Scientist: The target is large ribosomal subunit protein uL6: MSRIGKKAVAIPSGVQVTLAGQTVTVKGPKGQLSWTIADEVEVKQEGAELLLAPRVDTKRAKGMWGLSRTLVANMVHGVTVGFEESLELVGVGYRAAMKGTALSLQLGFSHDVDVAAPAGVTFAVPKQTEIKIAGIDKQAVGEIAAKIRRIRPPEPYKGKGVRYAGEKVRRKEGKKK

The starting design is a 67-residue minibinder: DGEVHDFDYEDYEVYIYEYRGRYSMFLQDEDDDVIKMVYLGSREKFDRMVDLAEKNVEKVVKEYLLQ

Folding the sequences together gives this model.
């Protein structure tokens, strides 16, 4: 396999790709995403693959090439499988609940914290200490997950706060202050 | 099109990038794979990360990308 073929983005069955200039539209079972690739990157469809290449031999164009390949691959994955992040709430009295399509979070503040679901993102609360975030746009899912975690990040003594599922939180020995 | 800053660190390349209002920072390995992407969220954070990377790219990698 050539290096160009090794770096191609495969188009699985059930996904339709449309190229309009630099705008790539992918449509699959879970929905449709579109993105306009930077002008420094050439994009072509050949059979069941999308081929990307830098138009110029510069370090910037090579970086945009790698980024564009990753973004397109993420769009294909998003419209077929989707993306999911899971967050855990650690701490006595910390809990999440659905408020319509939004979240209502009790995180030890004097008030509840409401978080609206961004377009294309859904929340689920399988149990009061767990938030699942799903969507076809990897960046949208990642951004809202990070935003929620930042509301009350894990503290170093008891690990209380919002963490990604499986996140290792460095804890200090000593008494709580 | 867009604002891109790049830095070398060992066998990695670090990109700090703005395009169509999205602000991101990513780490690309020697095989051109993006192994970590961090969403910066604002122009202020973008400018701060560029400044930090210009002064100490190792700190950006170790504290923000390989963390």
């Amino acid at each position: 396999m050539s290096r160009i073929g090794k770096k191609a983005v495969a188009i699985p069955s059930g996904v339709q790709v449309t190229l309009a200039g630099q705008t790539v539209t992918v449509k699959g079972p879970k929905g449709q995403l579109s993105w306009t690739i930077a002008d420094e990157v050439e994009v072509k469809q050949e059979g069941a693959e999308l081929l990307l290449a830098p138009r110029v031999d510069t370090k910037r164009a090579k970086g945009m090439w790698g980024l564009s390949r990753t973004l397109v691959a993420n769009m294909v994955h998003g419209v077929t499988v989707g993306f999911e992040e899971s967050l855990e709430l650690v701490g006595v009295g910390y809990r999440a609940a659905m408020k319509g399509t939004a979240l209502s979070l009790q995180l030890g503040f004097s008030h509840d914290v409401d978080v609206a679901a961004p377009a294309g993102v859904t929340f689920a609360v399988p149990k009061q200490t767990e938030i699942k975030i799903a969507g076809i746009d990897k960046q949208a899912v990642g951004e809202i997950a990070a935003k929620i975690r930042r509301i009350r990040p894990p503290e170093p003594y008891k690990g209380k706060g919002v963490r990604y599922a499986g996140e290792k939180v460095r804890r200090k020995e000593g008494k709580k202050k | 099109d867009g604002e891109v800053h790049d830095f070398d660190y060992e066998d990695y390349e670090v990109y700090i990038y703005e395009y169509r209002g999205r602000y991101s920072m990513f780490l690309q390995d020697e095989d051109d794979d993006v192994i970590k992407m961090v969403y910066l969220g604002s122009r202020e954070k973008f400018d701060r990360m560029v400044d930090l990377a210009e002064k100490n790219v190792e700190k950006v990698v170790k504290e923000y990308l390989l963390q």

What does the site look like?

Colleague: It is mostly helical. The target's Gly63, Met64 and Leu67 form a nonpolar patch, with its basic Lys59, Arg60, Lys62 and Arg69 nearby. The binder's strands and loops cover this area and reach the target's Trp35, Asp137 and Gln139. All structures and effects on binding described here are computed, not measured in an experiment.

Scientist: What happens with D33Y?

Colleague: The binder's loop residue Asp33 only grazes target Arg69. The prediction is essentially unchanged, so the starting design remains the reference, our best so far. Tyrosine also just brushes Arg69, so its ring probably finds little to cover.

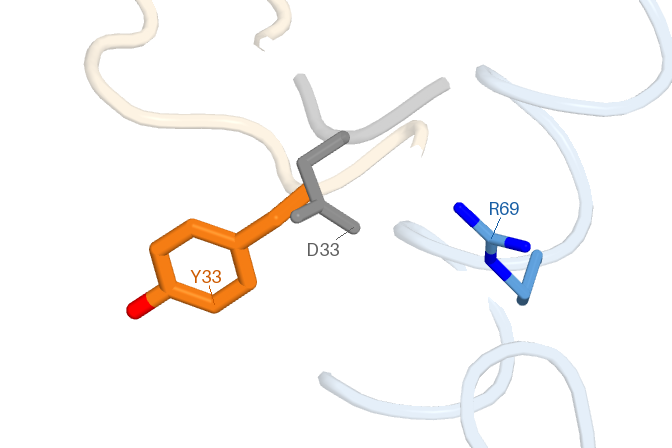
The D33Y edit beside target Arg69, with the old side chain in gray, the new one in orange and the target in blue. In every panel, a dashed line is a polar contact in that particular model; the text follows the consensus of the predictions, so the two can differ.

Scientist: And D1L/D6E/E13F?

Colleague: Binder Asp1 sits near the like-charged target Asp39, while binder Asp6 forms a salt bridge with target Lys59, which binder Glu13 hardly reaches. The mutant comes out level in the prediction and is set aside. The new Leu1, Glu6 and Phe13 rest against target Ala38, Arg60 and Lys59, respectively. Added packing may offset the lost salt bridge.

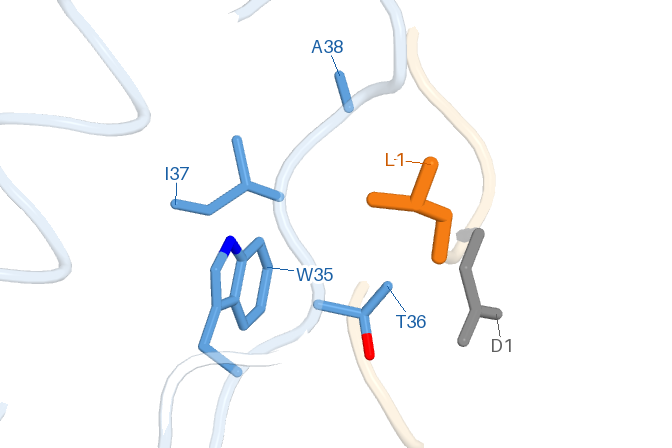
D1L near target Trp35, Thr36, Ile37 and Ala38, with the old binder laid onto the new pose.

Scientist: What about V4F/D8Q/Y17W?

Colleague: On the binder's first two strands, Val4 touches target Arg60 and Met64, Asp8 pairs with target Lys59, and Tyr17 lies against target Met64 and Leu67. Predicted affinity is about the same, and the reference stays. Trp17 additionally reaches target Ala38, but Phe4 loses Met64 and Gln8 gives up the salt bridge. These effects may cancel.

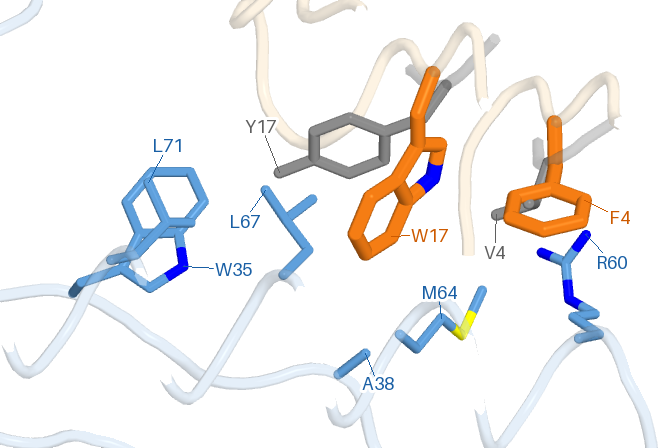
Y17W and V4F with target residues including Ala38, Arg60, Met64 and Leu67.

Scientist: How does D31R fare?

Colleague: Asp31, in a binder loop, lightly touches target Lys7 and Arg69. This mutant is less likely to bind, by the model, and is dropped. It cannot be placed reliably on the target, but repulsion between arginine and those basic neighbours is a plausible cause.

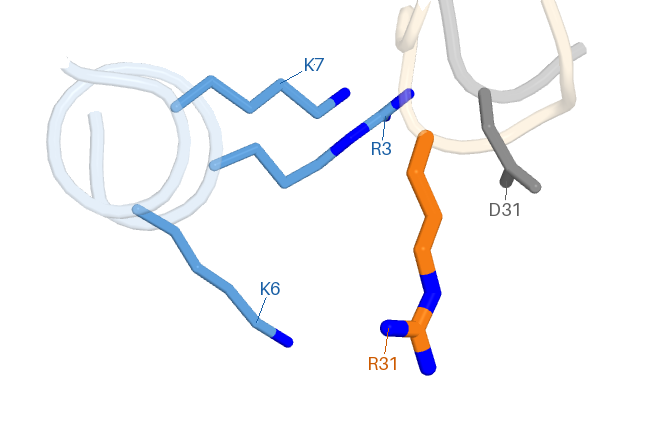
D31R near target Arg3, Lys6 and Lys7.

Scientist: What does R22E do?

Colleague: Arg22, on the binder's third strand, lies against target Trp35 and Gln139 and forms a salt bridge with target Asp137. The result is a large predicted loss, so arginine stays. No dependable pose emerges. Reversing the charge probably turns attraction to Asp137 into repulsion.

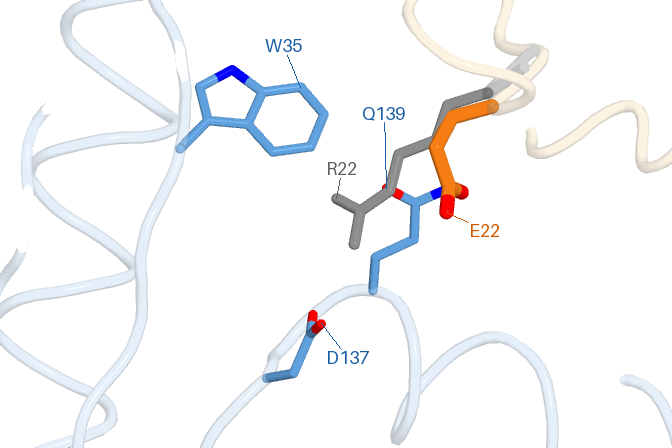
R22E with target Trp35, Asp137 and Gln139.

Scientist: And V4W/Y15F/F26L?

Colleague: Binder Val4 touches target Arg60 and Met64. Binder Tyr15 rests on target Gly63 and hydrogen-bonds to its backbone, and binder Phe26 meets target Leu67. The modelled interaction gets stronger, and this mutant becomes the reference.

The pose shifts. Trp4 touches target Arg60, Phe15 covers target Lys59 and Gly63, and Leu26 keeps the Leu67 contact. Elsewhere, binder Gln28 and Asp32 gain polar contacts with target Lys62, and binder Arg20 reaches target Trp35, while contacts with target Thr70 and Glu143 are lost. The sheet may settle more favorably, but no single edit can take the credit.

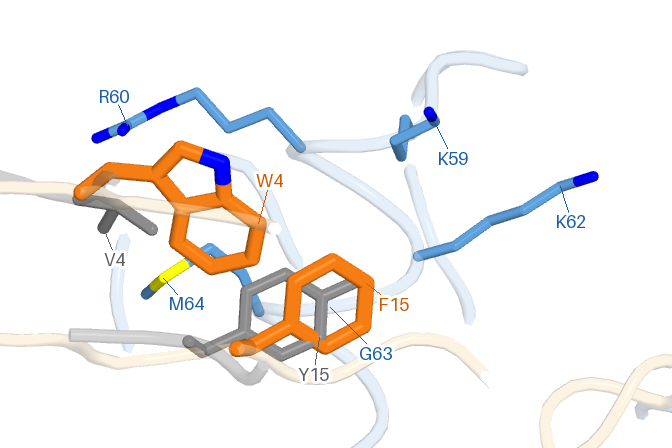
Y15F and V4W with target Lys59, Arg60, Lys62, Gly63 and Met64.

Scientist: What happens with R22Y?

Colleague: In this reference, binder Arg22 keeps its earlier contacts and also hydrogen-bonds to target Gln139. The mutant comes out behind in the prediction and is not kept. Its placement is uncertain. A ring could in principle lie against target Trp35, but it cannot supply a positive charge for target Asp137, which may explain the loss.

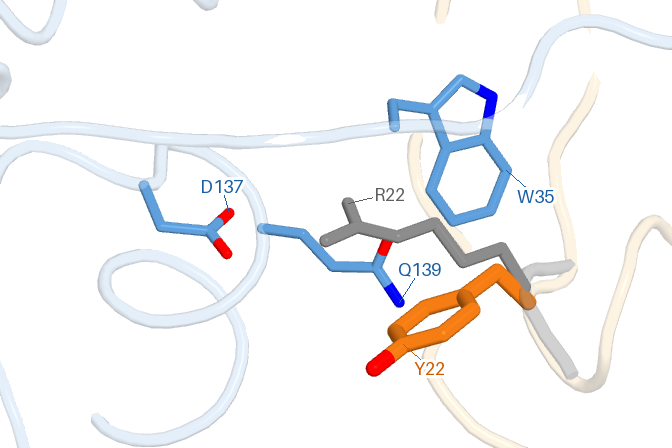
R22Y laid onto the earlier design's pose, beside target Trp35, Asp137 and Gln139.

Scientist: What about E13D/D31Y/Y39H?

Colleague: Binder Glu13 now forms a salt bridge with target Lys59, and binder Asp31 makes a backbone hydrogen bond to target Lys7. Tyr39, on the binder's fourth strand, touches target Leu71, Lys138 and Gln139 and hydrogen-bonds to target Asn74. Predicted affinity is much lower, so the reference holds. There is no trustworthy pose to inspect. A shorter acid, a bulkier loop residue or a smaller ring could each contribute.

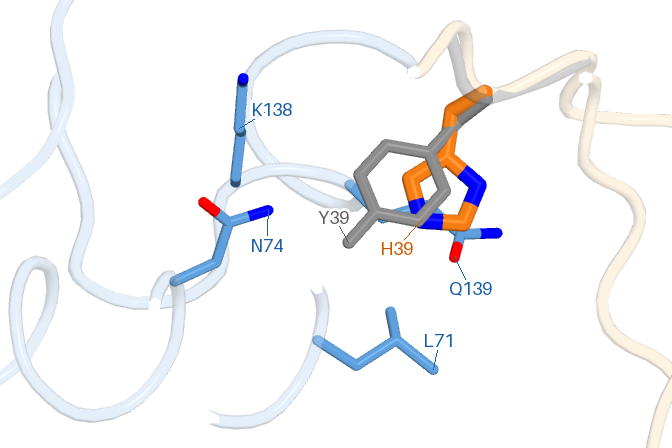
Y39H laid onto the earlier design's pose, with target Leu71, Asn74, Lys138 and Gln139.

Scientist: And D31G?

Colleague: Binder Asp31 has that backbone hydrogen bond to target Lys7. By the model, the mutant is about as likely to bind, and the reference is unchanged. Gly31 makes no lasting contact, while binder Met37 picks up target Leu67. The acid therefore looks dispensable, suggesting that the trouble with D31R lies in the added positive charge or bulk.

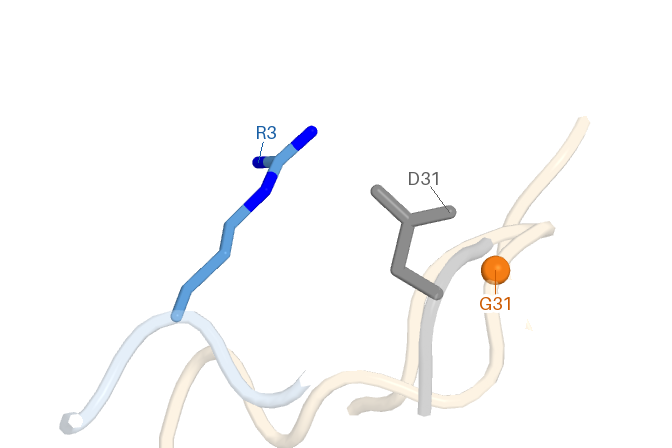
D31G near target Arg3.

Scientist: How does Y17I fare?

Colleague: Tyr17, on the binder's second strand, lies against target Met64 and Leu67. This edit brings a large predicted gain and is carried forward. Ile17 retains both contacts and adds target Gly63, although hydrogen bonds to target Lys62 and Asn74 disappear elsewhere. Glycine leaves the helix surface exposed, and a compact, branched hydrophobic residue probably fits there more closely than a large ring. Isoleucine also suits a strand.

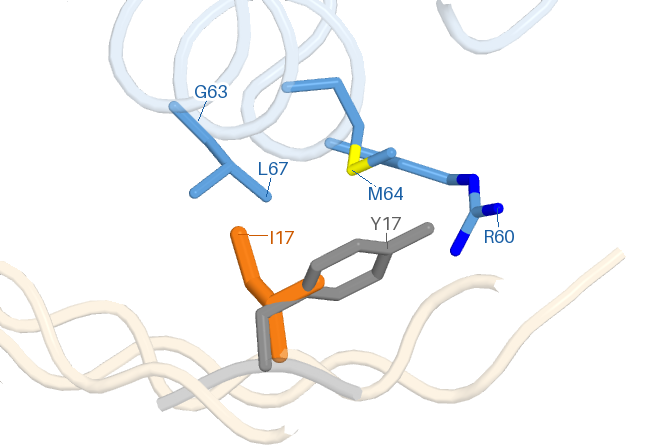
Y17I with target Arg60, Gly63, Met64 and Leu67.

Scientist: What does L40I do?

Colleague: Leu40 sits in a binder loop with no consistent target contact. The mutant comes out ahead in the prediction and becomes the reference. Ile40 has no regular partner on the target either, so the contacts do not explain the result.

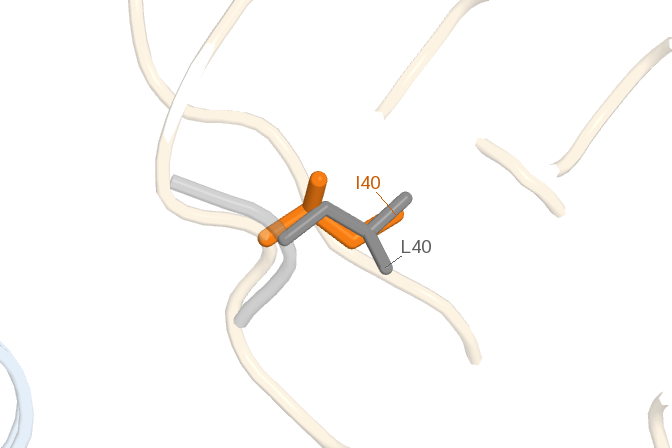
L40I, with no target residue close enough to be drawn.

Scientist: What about R22N?

Colleague: Binder Arg22 still engages target Trp35, Asp137 and Gln139. The modelled interaction gets much weaker, and the edit is discarded. The binder shifts, with Asn22 touching target Leu71. Despite some new contacts nearby, binder Asp6 and Asp8 lose their salt bridges to target Lys59. Like glutamate and tyrosine, asparagine lacks the long, positively charged side chain that seems to anchor this end of the interface.

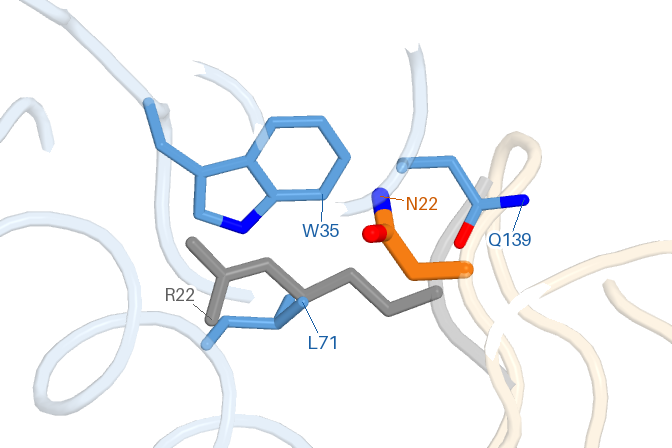
R22N near target Trp35, Leu71 and Gln139, with the old binder laid onto the new pose.

Scientist: And I17V?

Colleague: Binder Ile17 covers target Gly63, Met64 and Leu67. Predicted affinity is lower, so isoleucine stays. Val17 reaches only Leu67, and binder Leu26 loses its contact with target Gly66. Valine is similarly branched but one carbon smaller, which suggests that branching needs enough reach to fill the patch.

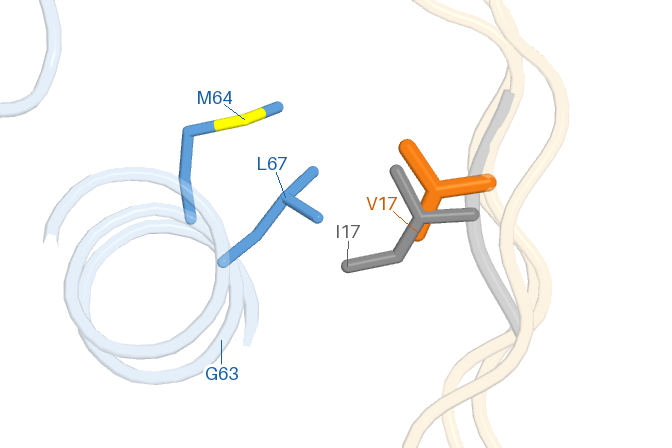
I17V with target Gly63, Met64 and Leu67.

Scientist: What happens with W4V?

Colleague: Trp4, on the binder's first strand, leans on target Arg60. The mutant is more likely to bind, by the model, and takes over as the reference. Val4 touches both Arg60 and target Met64. Binder Gly2 gains a backbone hydrogen bond to Arg60 and binder Tyr19 bonds to the backbone of target Thr36, though binder Asp6 loses its salt bridge. The smaller residue may let the strand sit closer. This also hints that the gain from V4W/Y15F/F26L comes from one or both of the other edits, although the background has changed.

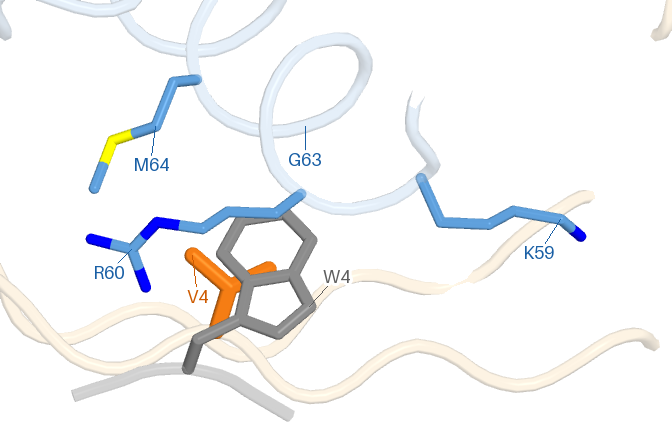
W4V with target Lys59, Arg60, Gly63 and Met64.

Scientist: How does D32G fare?

Colleague: The binder's loop residue Asp32 forms salt bridges with target Arg3 and Lys62, touches target Trp65 and makes a backbone hydrogen bond to target Arg69. The prediction hardly moves, and the reference stays. Gly32 keeps only the backbone bond, while binder Gln28 and Glu30 gain hydrogen bonds to Lys62. Those may compensate, or the salt bridges may be worth little in water.

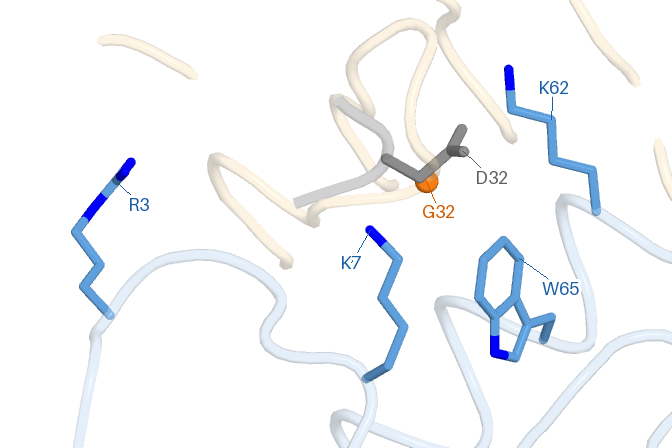
D32G with target Arg3, Lys7, Lys62 and Trp65.

Scientist: Which design is best overall?

Colleague: It is the reference carrying Y15F/Y17I/F26L/L40I, with valine back at position 4. It comes out far ahead of the start in the prediction, and its interface is modelled with confidence. Its sequence is: DGEVHDFDYEDYEVFIIEYRGRYSMLLQDEDDDVIKMVYIGSREKFDRMVDLAEKNVEKVVKEYLLQ

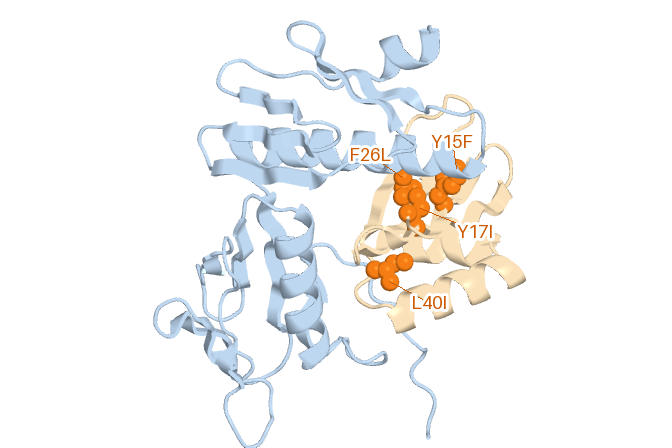
The whole final complex, with the target in pale blue, the binder in pale orange and the side chains that differ from the start as orange spheres.

Scientist: So what does this target want from a binder?

Colleague: The predictions favor closely fitting hydrophobic side chains over the target's Gly63, Met64 and Leu67. At binder position 17, isoleucine is preferred to both tyrosine and valine, and at position 4, valine is preferred to tryptophan. Binder Phe15 and Leu26 complete this surface, though their separate contributions are unknown. Binder Ile40 is favored for reasons the contacts do not show.

The predictions also favor keeping binder Arg22 against target Trp35, Asp137 and Gln139. Binder Glu13 and Tyr39 may be worth keeping too, but that evidence comes from combined edits. The binder's loop acids at positions 31 to 33 each tolerate a replacement, so they seem to carry less of the interface. By the model, the things to avoid are replacing arginine at position 22, underfilling position 17, and putting arginine at position 31 beside the target's basic residues.